The target is acyl-coenzyme A thioesterase THEM4 from Nitrospirota.

Target sequence: MQLRDNQRCYVCGKKNPHGLAVDFVISSETRSIRATFIPSDRHQGYEGIVHGGILSSLLDEAMAKLAFTLGIPAVTAEMTVKFKTPASPGDELTLSGRLIHETHRLIQAEAKIERGPVTIAEAKGKLLRMQS

Starting minibinder sequence: QDPTVTPAYYPYDDDGGTFAVYEFDFSNGAFVVISEDDDGISVFSNDLDLGDAVERALDEQYAESDDPRRRAVIDRMKPALAAARARDAELRAQ

A model of the two together, with the target as the first chain:
């Protein structure tokens, strides 16, 4: 199966009018990815608190987008998320990720979301390489 | 006819690497991946009916290795595979 980007990804798709429209910057030198995201009221779960599902989708996409852009077609098989500090609408969030290790089938990655020096959430991901 | 299995081992590296992986690729496209890290052992597969072949392959890898680190990894991965197979069989029986 061949993975295709049709630009409608919920997180970064430029052609998804209902998505988060995150702009990622990728460094192939450091095998890392970074973005900034400012949530609005529409991203909250409880009043004044950004939904954990929004944070999880940002973390997942940081790892998956990095892998895809580096030429590693993979899908997330497992992600563990730790929520450290709530985020609020209007917070300027920094999202970052990196690949830790890869085998023929398995990619290990990490991602985190920060507000200044404060960690909001962090993830470890195991992605499975798609076979052609 | 029974598919053939090809094992591949990715050890913890000499710098105190964060995980070890065993991959088992079958000629029919099936696979089993067993990974170990600080958080435990994960099993990923598209066909755990081939788990007997994987267990036999792990036993062969153990017997052929003289590396105690590799043997210890195999010893921890075997019960994780058995648990994943038991869970899979339980879910399919529902």
């Amino acid at each position: 199966m061949q993975l295709r980007d049709n630009q409608r990804c919920y997180v970064c798709g430029k052609k998804n009018p209902h998505g988060l429209a995150v702009d990622f910057v990728i460094s192939s030198e450091t095998r890392s990815i970074r973005a900034t995201f400012i949530p609005s009221d529409r991203h909250q779960g409880y009043e004044g608190i950004v939904h954990g599902g929004i944070l999880s989708s940002l973390l997942d996409e940081a790892m998956a987008k990095l892998a895809f852009t580096l030429g590693i077609p993979a899908v997330t098989a497992e992600m563990t998320v730790k929520f450290k500090t709530p985020a609020s609408p209007g917070d300027e969030l920094t999202l970052s990720g990196r690949l830790i290790h890869e085998t023929h089938r398995l990619i290990q990655a990490e991602a985190k979301i920060e507000r200044g020096p404060v960690t909001i959430a962090e993830a470890k991901g195991k992605l499975l390489r798609m076979q052609s | 006819q029974d598919p053939t299995v090809t094992p591949a081992y990715y050890p913890y590296d000499d710098d105190g690497g964060t995980f070890a992986v065993y991959e088992f690729d079958f000629s029919n496209g099936a696979f089993v991946v067993i990974s170990e890290d600080d958080d435990g052992i994960s099993v990923f597969s598209n066909d755990l009916d081939l788990g007997d072949a994987v267990e036999r392959a792990l036993d062969e890898q153990y017997a052929e290795s003289d590396d105690p680190r590799r043997r210890a990894v195999i010893d921890r991965m075997k019960p994780a595979l058995a648990a994943a197979r038991a869970r899979d069989a339980e879910l399919r029986a529902q």

All structures and effects on binding described here are computed predictions, not measurements.

## Variant 1

Q: Y10, on the binder's first strand, rests against the target's T103 and hydrogen-bonds to the backbone of its H104. What does Y10L do?

A: The swap is predicted to weaken binding, so the starting design remains the template, the best design so far. Leucine touches the target's H101 instead, making neither original contact. It probably lacks the reach and the hydroxyl that suit tyrosine to this loop.

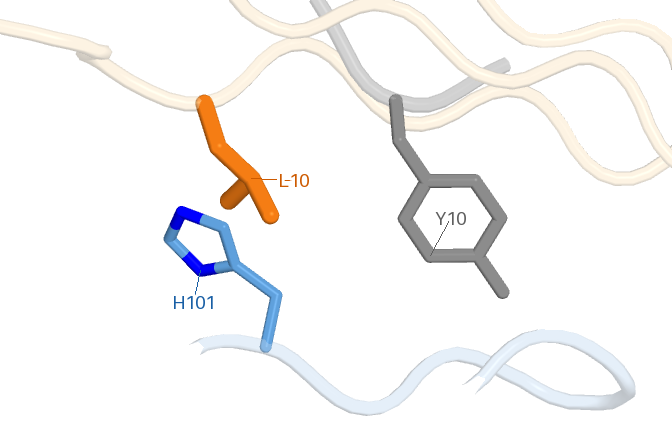
Y10L near the target's H101, with the old binder laid onto the new pose, the old side chain gray, the new one orange and target residues blue. In every panel, a dashed line is a polar contact in that particular model; the text follows the consensus of the predictions, so the two can differ.

## Variant 2

Q: E23, on the binder's second strand, hydrogen-bonds to the target's T103 and R105 backbone, and lies against R105. How does E23T fare?

A: Predicted binding is about the same, and the template stays. Threonine loses both hydrogen bonds but nestles against the target's H104 and R105. New contacts from binder Y10 to target H104 and binder Y12 to target I100 may compensate.

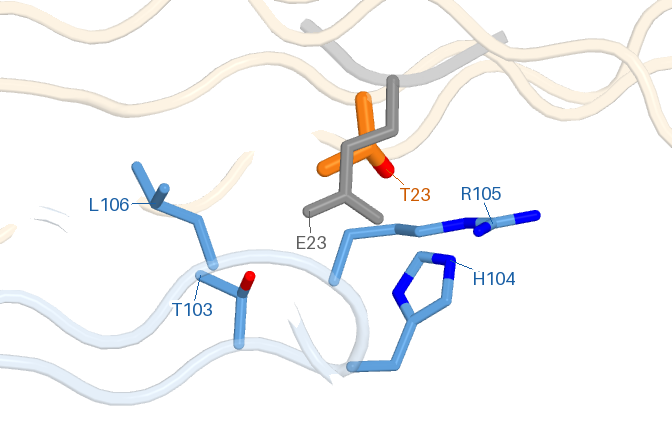
E23T with target residues T103, H104, R105 and L106.

## Variant 3

Q: D37, on the binder's third strand, forms a salt bridge with the target's K126. What follows from lengthening it with D37E?

A: This is predicted to weaken binding and is dropped. Glutamate still pairs with K126, but binder D39 loses its salt bridge to target K124, and binder S42 its hydrogen bond to K126. The extra length may unsettle the polar network around these lysines.

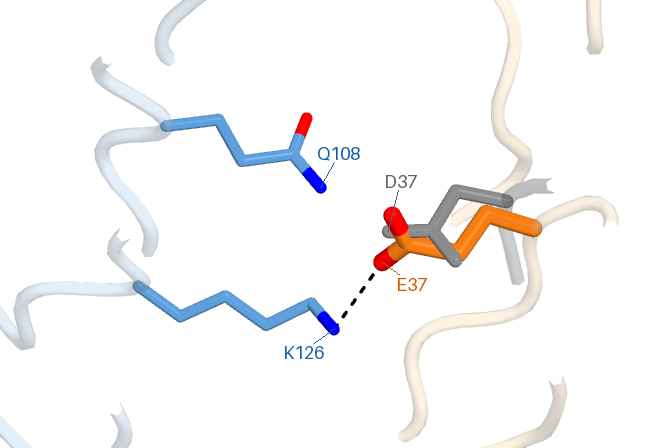
D37E beside the target's Q108 and K126.

## Variant 4

Q: Binder Y10 meets the target's T103 and H104. On the third strand, F31 covers target R105 and L128, while S35 only grazes target L106 and K126. What about Y10I/F31L/S35A?

A: Together they are predicted to weaken binding, and none is kept. I10 holds on to T103 without the backbone hydrogen bond, L31 no longer reaches L128, and A35 stays marginal. Losing the aromatic rings is a plausible cause, though the swaps cannot be judged separately.

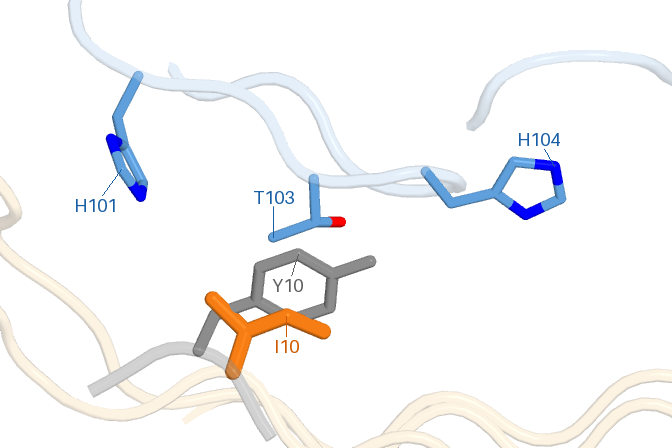
Y10I near the target's H101, T103 and H104.

## Variant 5

Q: The binder's V5, in a loop, and A8 and Y12, on the first strand, have no steady contact with the target. What happens with V5D/A8R/Y12F?

A: The combination is predicted to strengthen binding and becomes the template. R8 lies against the target's H104, despite the like charge of nearby R105, and F12 settles on target H101 and T103. Binder D14 gains a hydrogen bond to H101, while D5 makes no lasting contact. Wider coverage of this target region probably helps, but no single swap can take the credit.

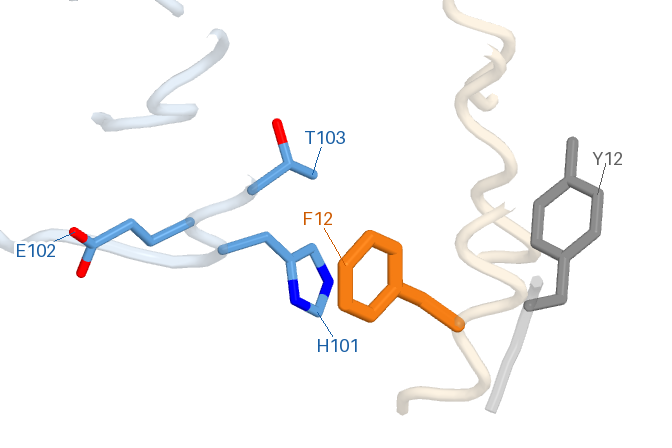
Y12F with the target's H101, E102 and T103.

## Variant 6

Q: On the binder's second strand, D25 makes a salt bridge with the target's R105. Does D25E matter?

A: It is predicted to leave binding essentially unchanged, so D25 stays. Glutamate preserves the bridge and also leans on R105. The long, flexible arginine can probably accommodate either acid.

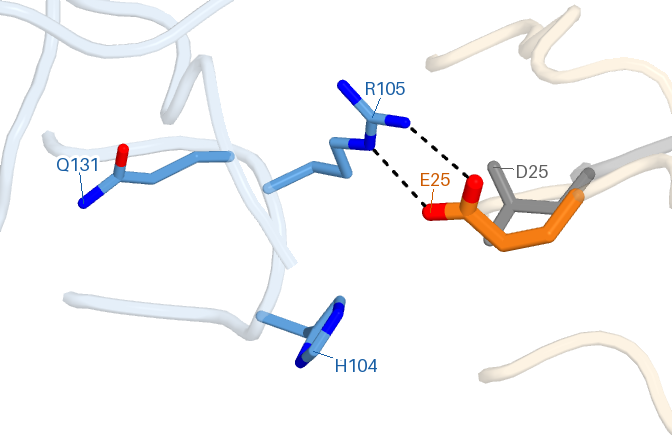
D25E near the target's H104, R105 and Q131.

## Variant 7

Q: E64 sits in the binder's first helix, with no steady target contact. What is the effect of E64A?

A: Predicted binding hardly moves, and the swap is not adopted. Alanine is also off the interface. Binder F19 picks up target I100, while binder F12 and D14 lose their hold around target H101. The helix position does not explain these shifts, which suggest that those contacts are loosely fixed.

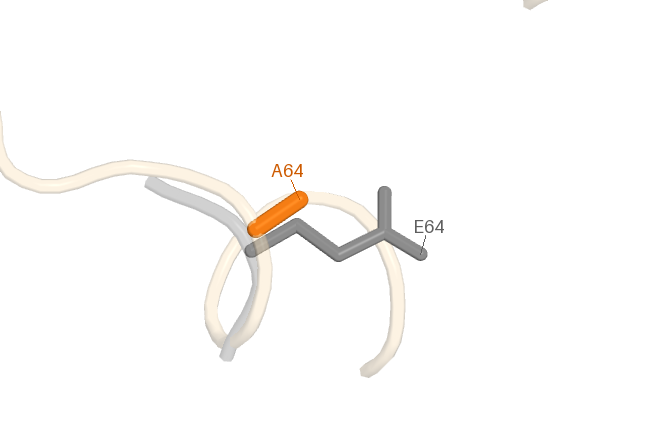
E64A, with no target residue close enough to be drawn.

## Variant 8

Q: Binder R8 touches target H104, E23 engages target T103, H104 and R105, and S35 skims target L106 and K126. How does R8M/E23H/S35E turn out?

A: It is predicted to weaken binding severely and is discarded. The binder cannot be placed on the target with confidence, so there are no new contacts to interpret. Histidine may fit poorly against the target loop, but any of the swaps could contribute.

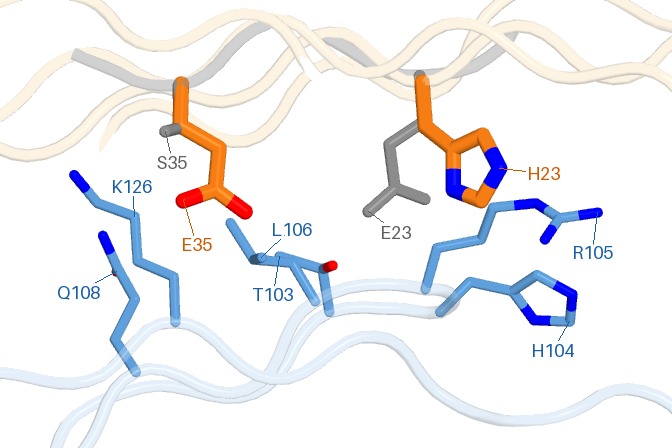
E23H and S35E laid onto the earlier design's pose, with target T103, H104, R105, L106, Q108 and K126.

## Variant 9

Q: Binder F12 rests on target H101 and T103, F31 on target R105 and L128, and D37 pairs with target K126. What does F12M/F31L/D37E bring?

A: The set is predicted to weaken binding greatly, and the template stands. M12 loses T103 and L31 loses L128, while E37 keeps the salt bridge. Binder V21 and V33 also slip off target L106 and R105, respectively. Thinner nonpolar packing may add to the cost already seen for D37E alone.

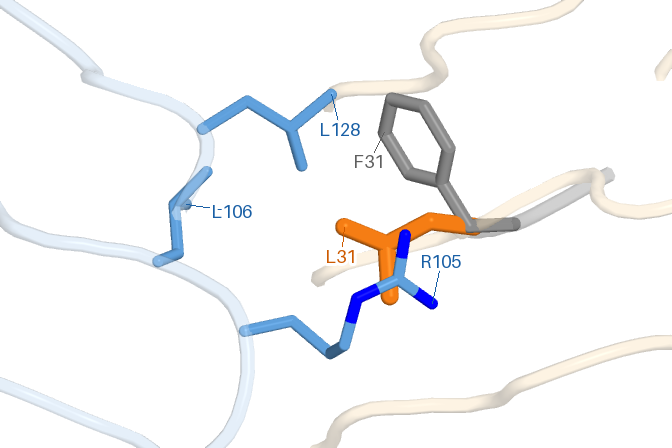
F31L with target R105, L106 and L128, the old binder laid onto the new pose.

## Variant 10

Q: Binder R8 lies on target H104, and F12 on target H101 and T103. F44, on the fourth strand, spans target A77, E78, L106, K126 and L128. What comes of R8A/F12P/F44L?

A: These swaps are predicted to weaken binding and are left behind. A8 and P12 make no steady contact, binder D14 loses its hydrogen bond to H101, and L44 gives up E78 and L106. Reduced coverage is a likely cause, and proline may also disturb the strand, but their shares are unknown.

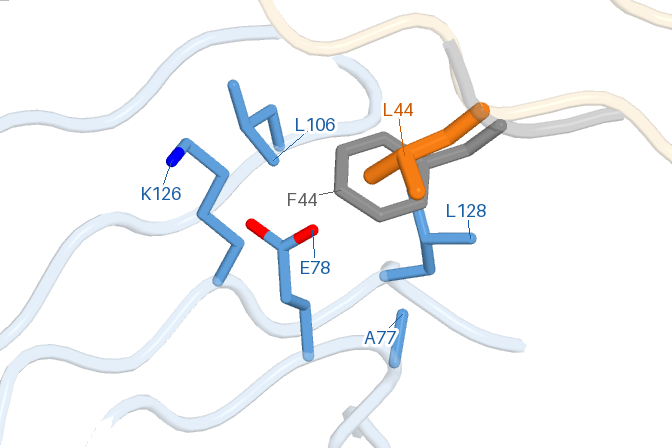
F44L among the target's A77, E78, L106, K126 and L128.

## Variant 11

Q: A20, on the binder's second strand, has no lasting contact with the target. What does A20S do?

A: This swap is predicted to strengthen binding, and it joins the template. Serine makes no steady contact either, but its neighbor F19 now also reaches the target's L106 and K126. The benefit is probably indirect, perhaps a small adjustment of the strand that seats the ring better.

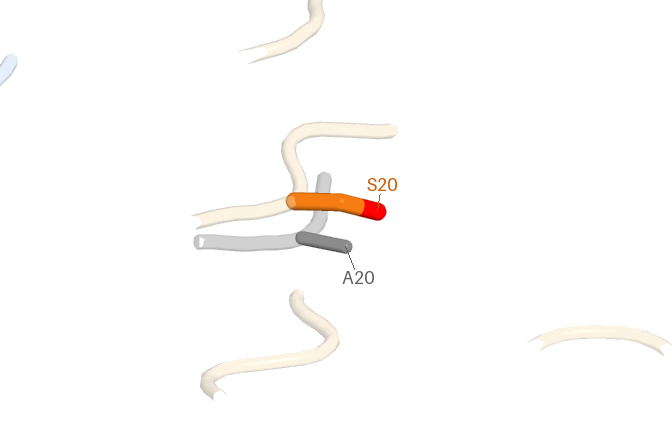
A20S, with no target residue near enough to be shown.

## Variant 12

Q: Binder F12 touches target H101 and T103, F19 lies among target H101, L106, Q108 and K126, and S35 now meets K126. How does F12T/F19K/S35K fare?

A: It is predicted to weaken binding sharply and is set aside. T12 and K19 have no steady contacts, although K35 lies against L106 and K126. The salt bridge from binder D39 to target K124 also disappears. Removing both rings while adding positive charge near the target's lysines probably hurts, though no swap is isolated here.

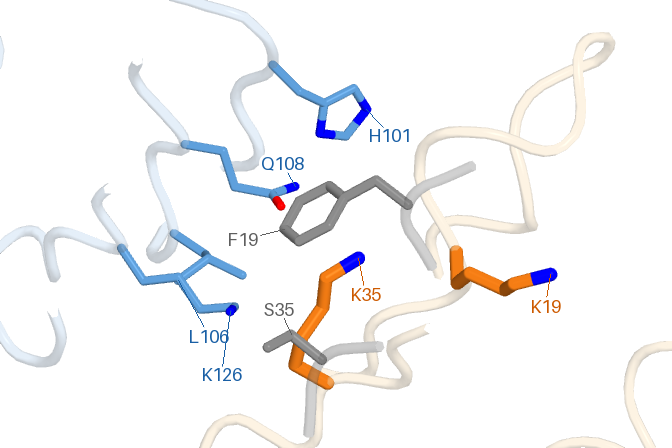
F19K and S35K with the target's H101, L106, Q108 and K126.

## Variant 13

Q: Binder D25 still pairs with the target's R105. What does D25E do now that the template carries S20?

A: Again the prediction is for little change in binding, and D25 is retained. Glutamate keeps the salt bridge and adds packing on R105. Binder R8 no longer sits close to that like charge, with no evident benefit.

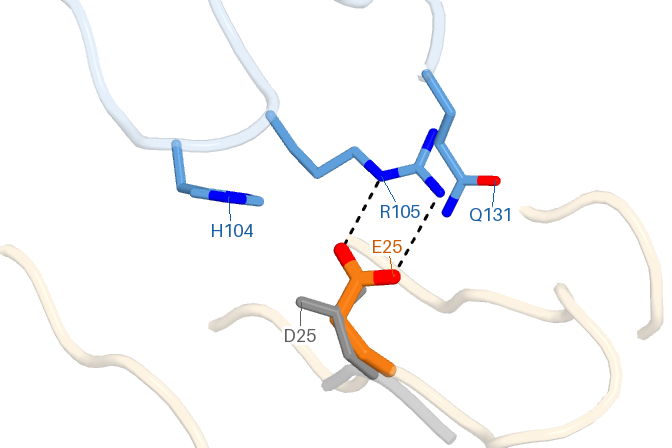
D25E alongside target residues H104, R105 and Q131.

## Variant 14

Q: The binder's F31 lies across the target's R105 and L128. What happens when F31Y adds a hydroxyl?

A: Binding is predicted to stay much as it was, so the template keeps F31. Tyrosine touches the same residues, suggesting that the ring does the work and the hydroxyl is simply tolerated.

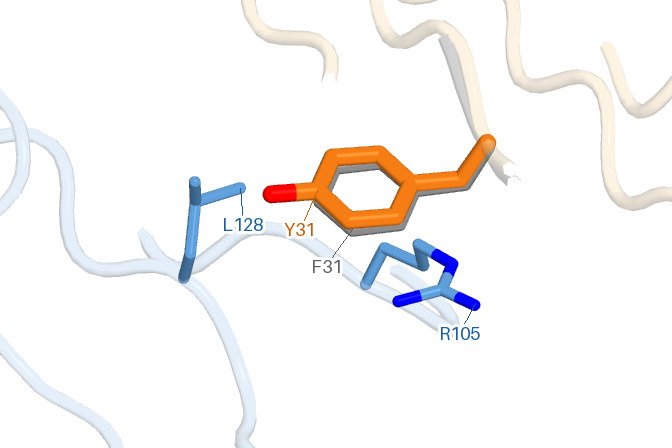
F31Y with the target's R105 and L128.

## Variant 15

Q: Binder E23 hydrogen-bonds to the target's T103 and R105 backbone, and rests against R105. What is the result of E23Q?

A: The amide is predicted to weaken binding and is not kept. Glutamine makes the same contacts, but binder F19 withdraws from target L106 and K126. Lost charge near R105 is an incomplete explanation, since neutral threonine was tolerated in an earlier template. The local contacts leave the cause unclear.

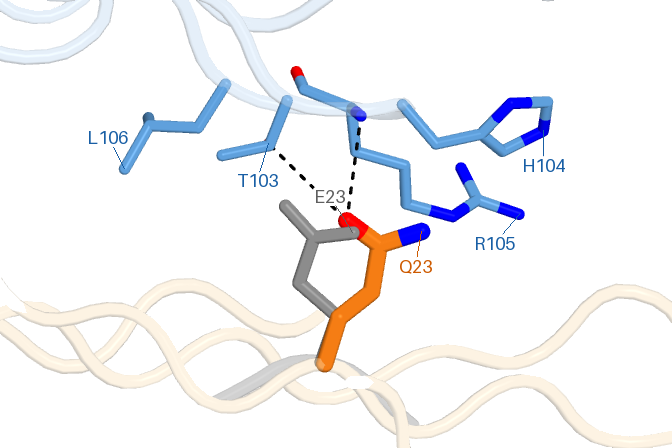
E23Q beside the target's T103, H104, R105 and L106.

## Variant 16

Q: F19, on the binder's second strand, contacts target H101, L106, Q108 and K126. How does F19V compare?

A: This single swap is predicted to weaken binding greatly, so F19 stays. Valine reaches only Q108, while binder F12 loses target H101 and T103, and binder V33 loses L106. New hydrogen bonds from binder D14 and T18 do not make up for it. The large ring probably fills a space that valine cannot and steadies the neighboring contacts.

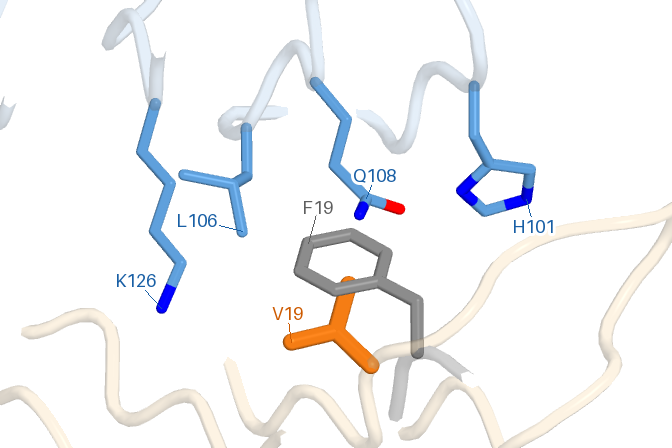
F19V with target residues H101, L106, Q108 and K126.

## Variant 17

Q: Binder E23 makes its hydrogen bonds at the target's T103 and R105. What if E23F puts a ring there?

A: The ring is predicted to weaken binding by a wide margin and is rejected. It touches target T103, H104, R105 and L106 but cannot form those hydrogen bonds. Binder R8 loses H104, and binder Y10 shifts from T103 to H104. Since threonine also lacked the bonds and was tolerated, crowding is the likelier problem.

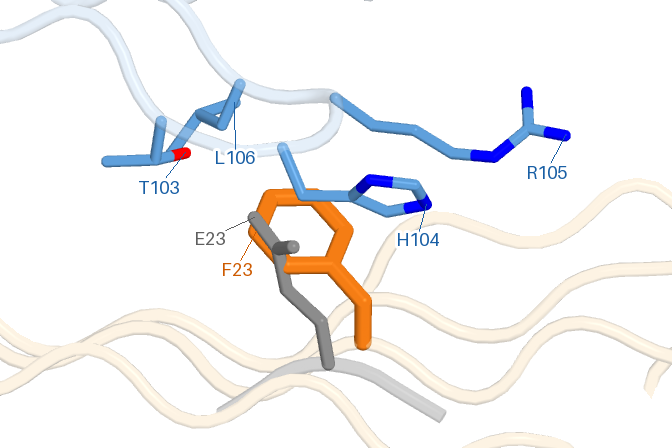
F23, from the E23F swap, against the target's T103, H104, R105 and L106.

## Variant 18

Q: Binder R8 lies on the target's H104, close to the positive charge of its R105. What does R8W change?

A: Tryptophan is predicted to weaken binding, and R8 remains. W8 still touches H104, and binder E23 and D25 gain hydrogen bonds to that histidine. However, binder Y10 loses its bond to the H104 backbone, and binder F19 leaves target K126. The rigid ring may rearrange this area at a cost greater than any relief from charge repulsion.

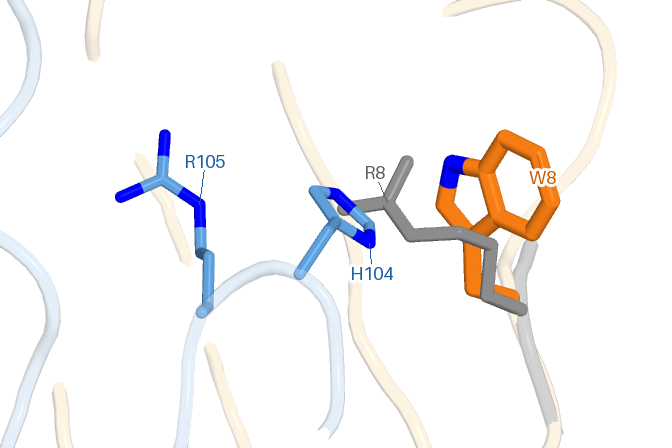
R8W near the target's H104 and R105.

## Variant 19

Q: Binder D37 is salt-bridged to the target's K126. What is the outcome of D37Q?

A: It is predicted to weaken binding, leaving the template as it was. Glutamine offers K126 only a hydrogen bond, and binder D39 loses its bridge to target K124. As glutamate also fell short, this position seems to need aspartate's short reach, with charge alone not being enough.

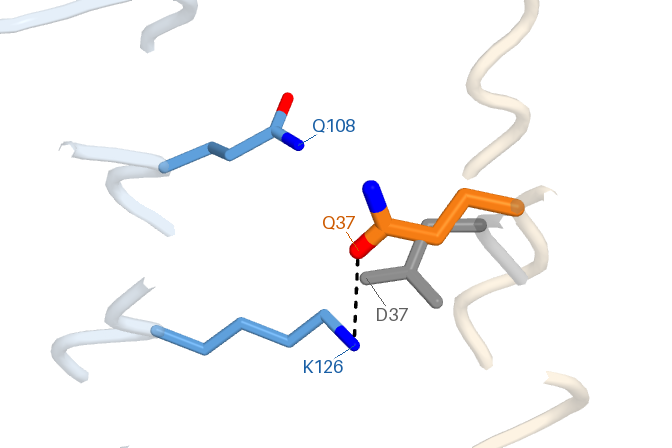
D37Q with target residues Q108 and K126.

## What this target wants

The best design is variant 11, carrying V5D/A8R/Y12F/A20S. It is predicted to bind far more strongly than the starting design, with a confidently modelled interface.

Final sequence: QDPTDTPRYYPFDDDGGTFSVYEFDFSNGAFVVISEDDDGISVFSNDLDLGDAVERALDEQYAESDDPRRRAVIDRMKPALAAARARDAELRAQ

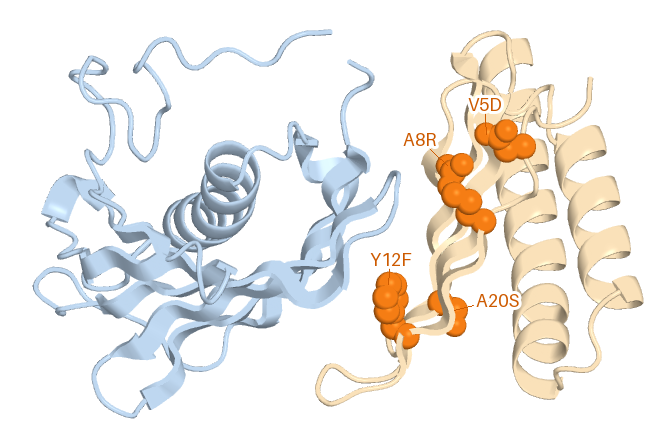
The whole final complex, with the target pale blue, the binder pale orange and side chains that differ from the start as orange spheres.

The predictions favor a binder sheet that lays aromatic rings over the target's strands and the loop from T103 to R105. The clearest case is binder F19, reaching target H101, L106, Q108 and K126, with serine preferred to alanine next to it at position 20. Binder Y10 supplies packing and a backbone hydrogen bond at the loop, and position 31 accepts phenylalanine or tyrosine over target R105 and L128. Binder F12 and F44 extend the coverage, though they were changed only in combinations. Binder V21 and V33 flank target L106 but were never varied.

Around this packing, the predictions favor acids facing the target's basic residues. Binder position 25 takes either acid opposite R105, while position 37 prefers aspartate opposite K126, with binder D39 pairing with target K124 nearby. Binder position 23 suits glutamate and tolerated threonine, and position 8 does better with arginine than tryptophan.

The changes to avoid, according to the predictions, are small or aliphatic replacements for binder F19 and Y10, a bulky ring or glutamine at position 23, and longer side chains at position 37. A swap that keeps its own contacts can still disturb its neighbors, so each is best judged across the whole interface.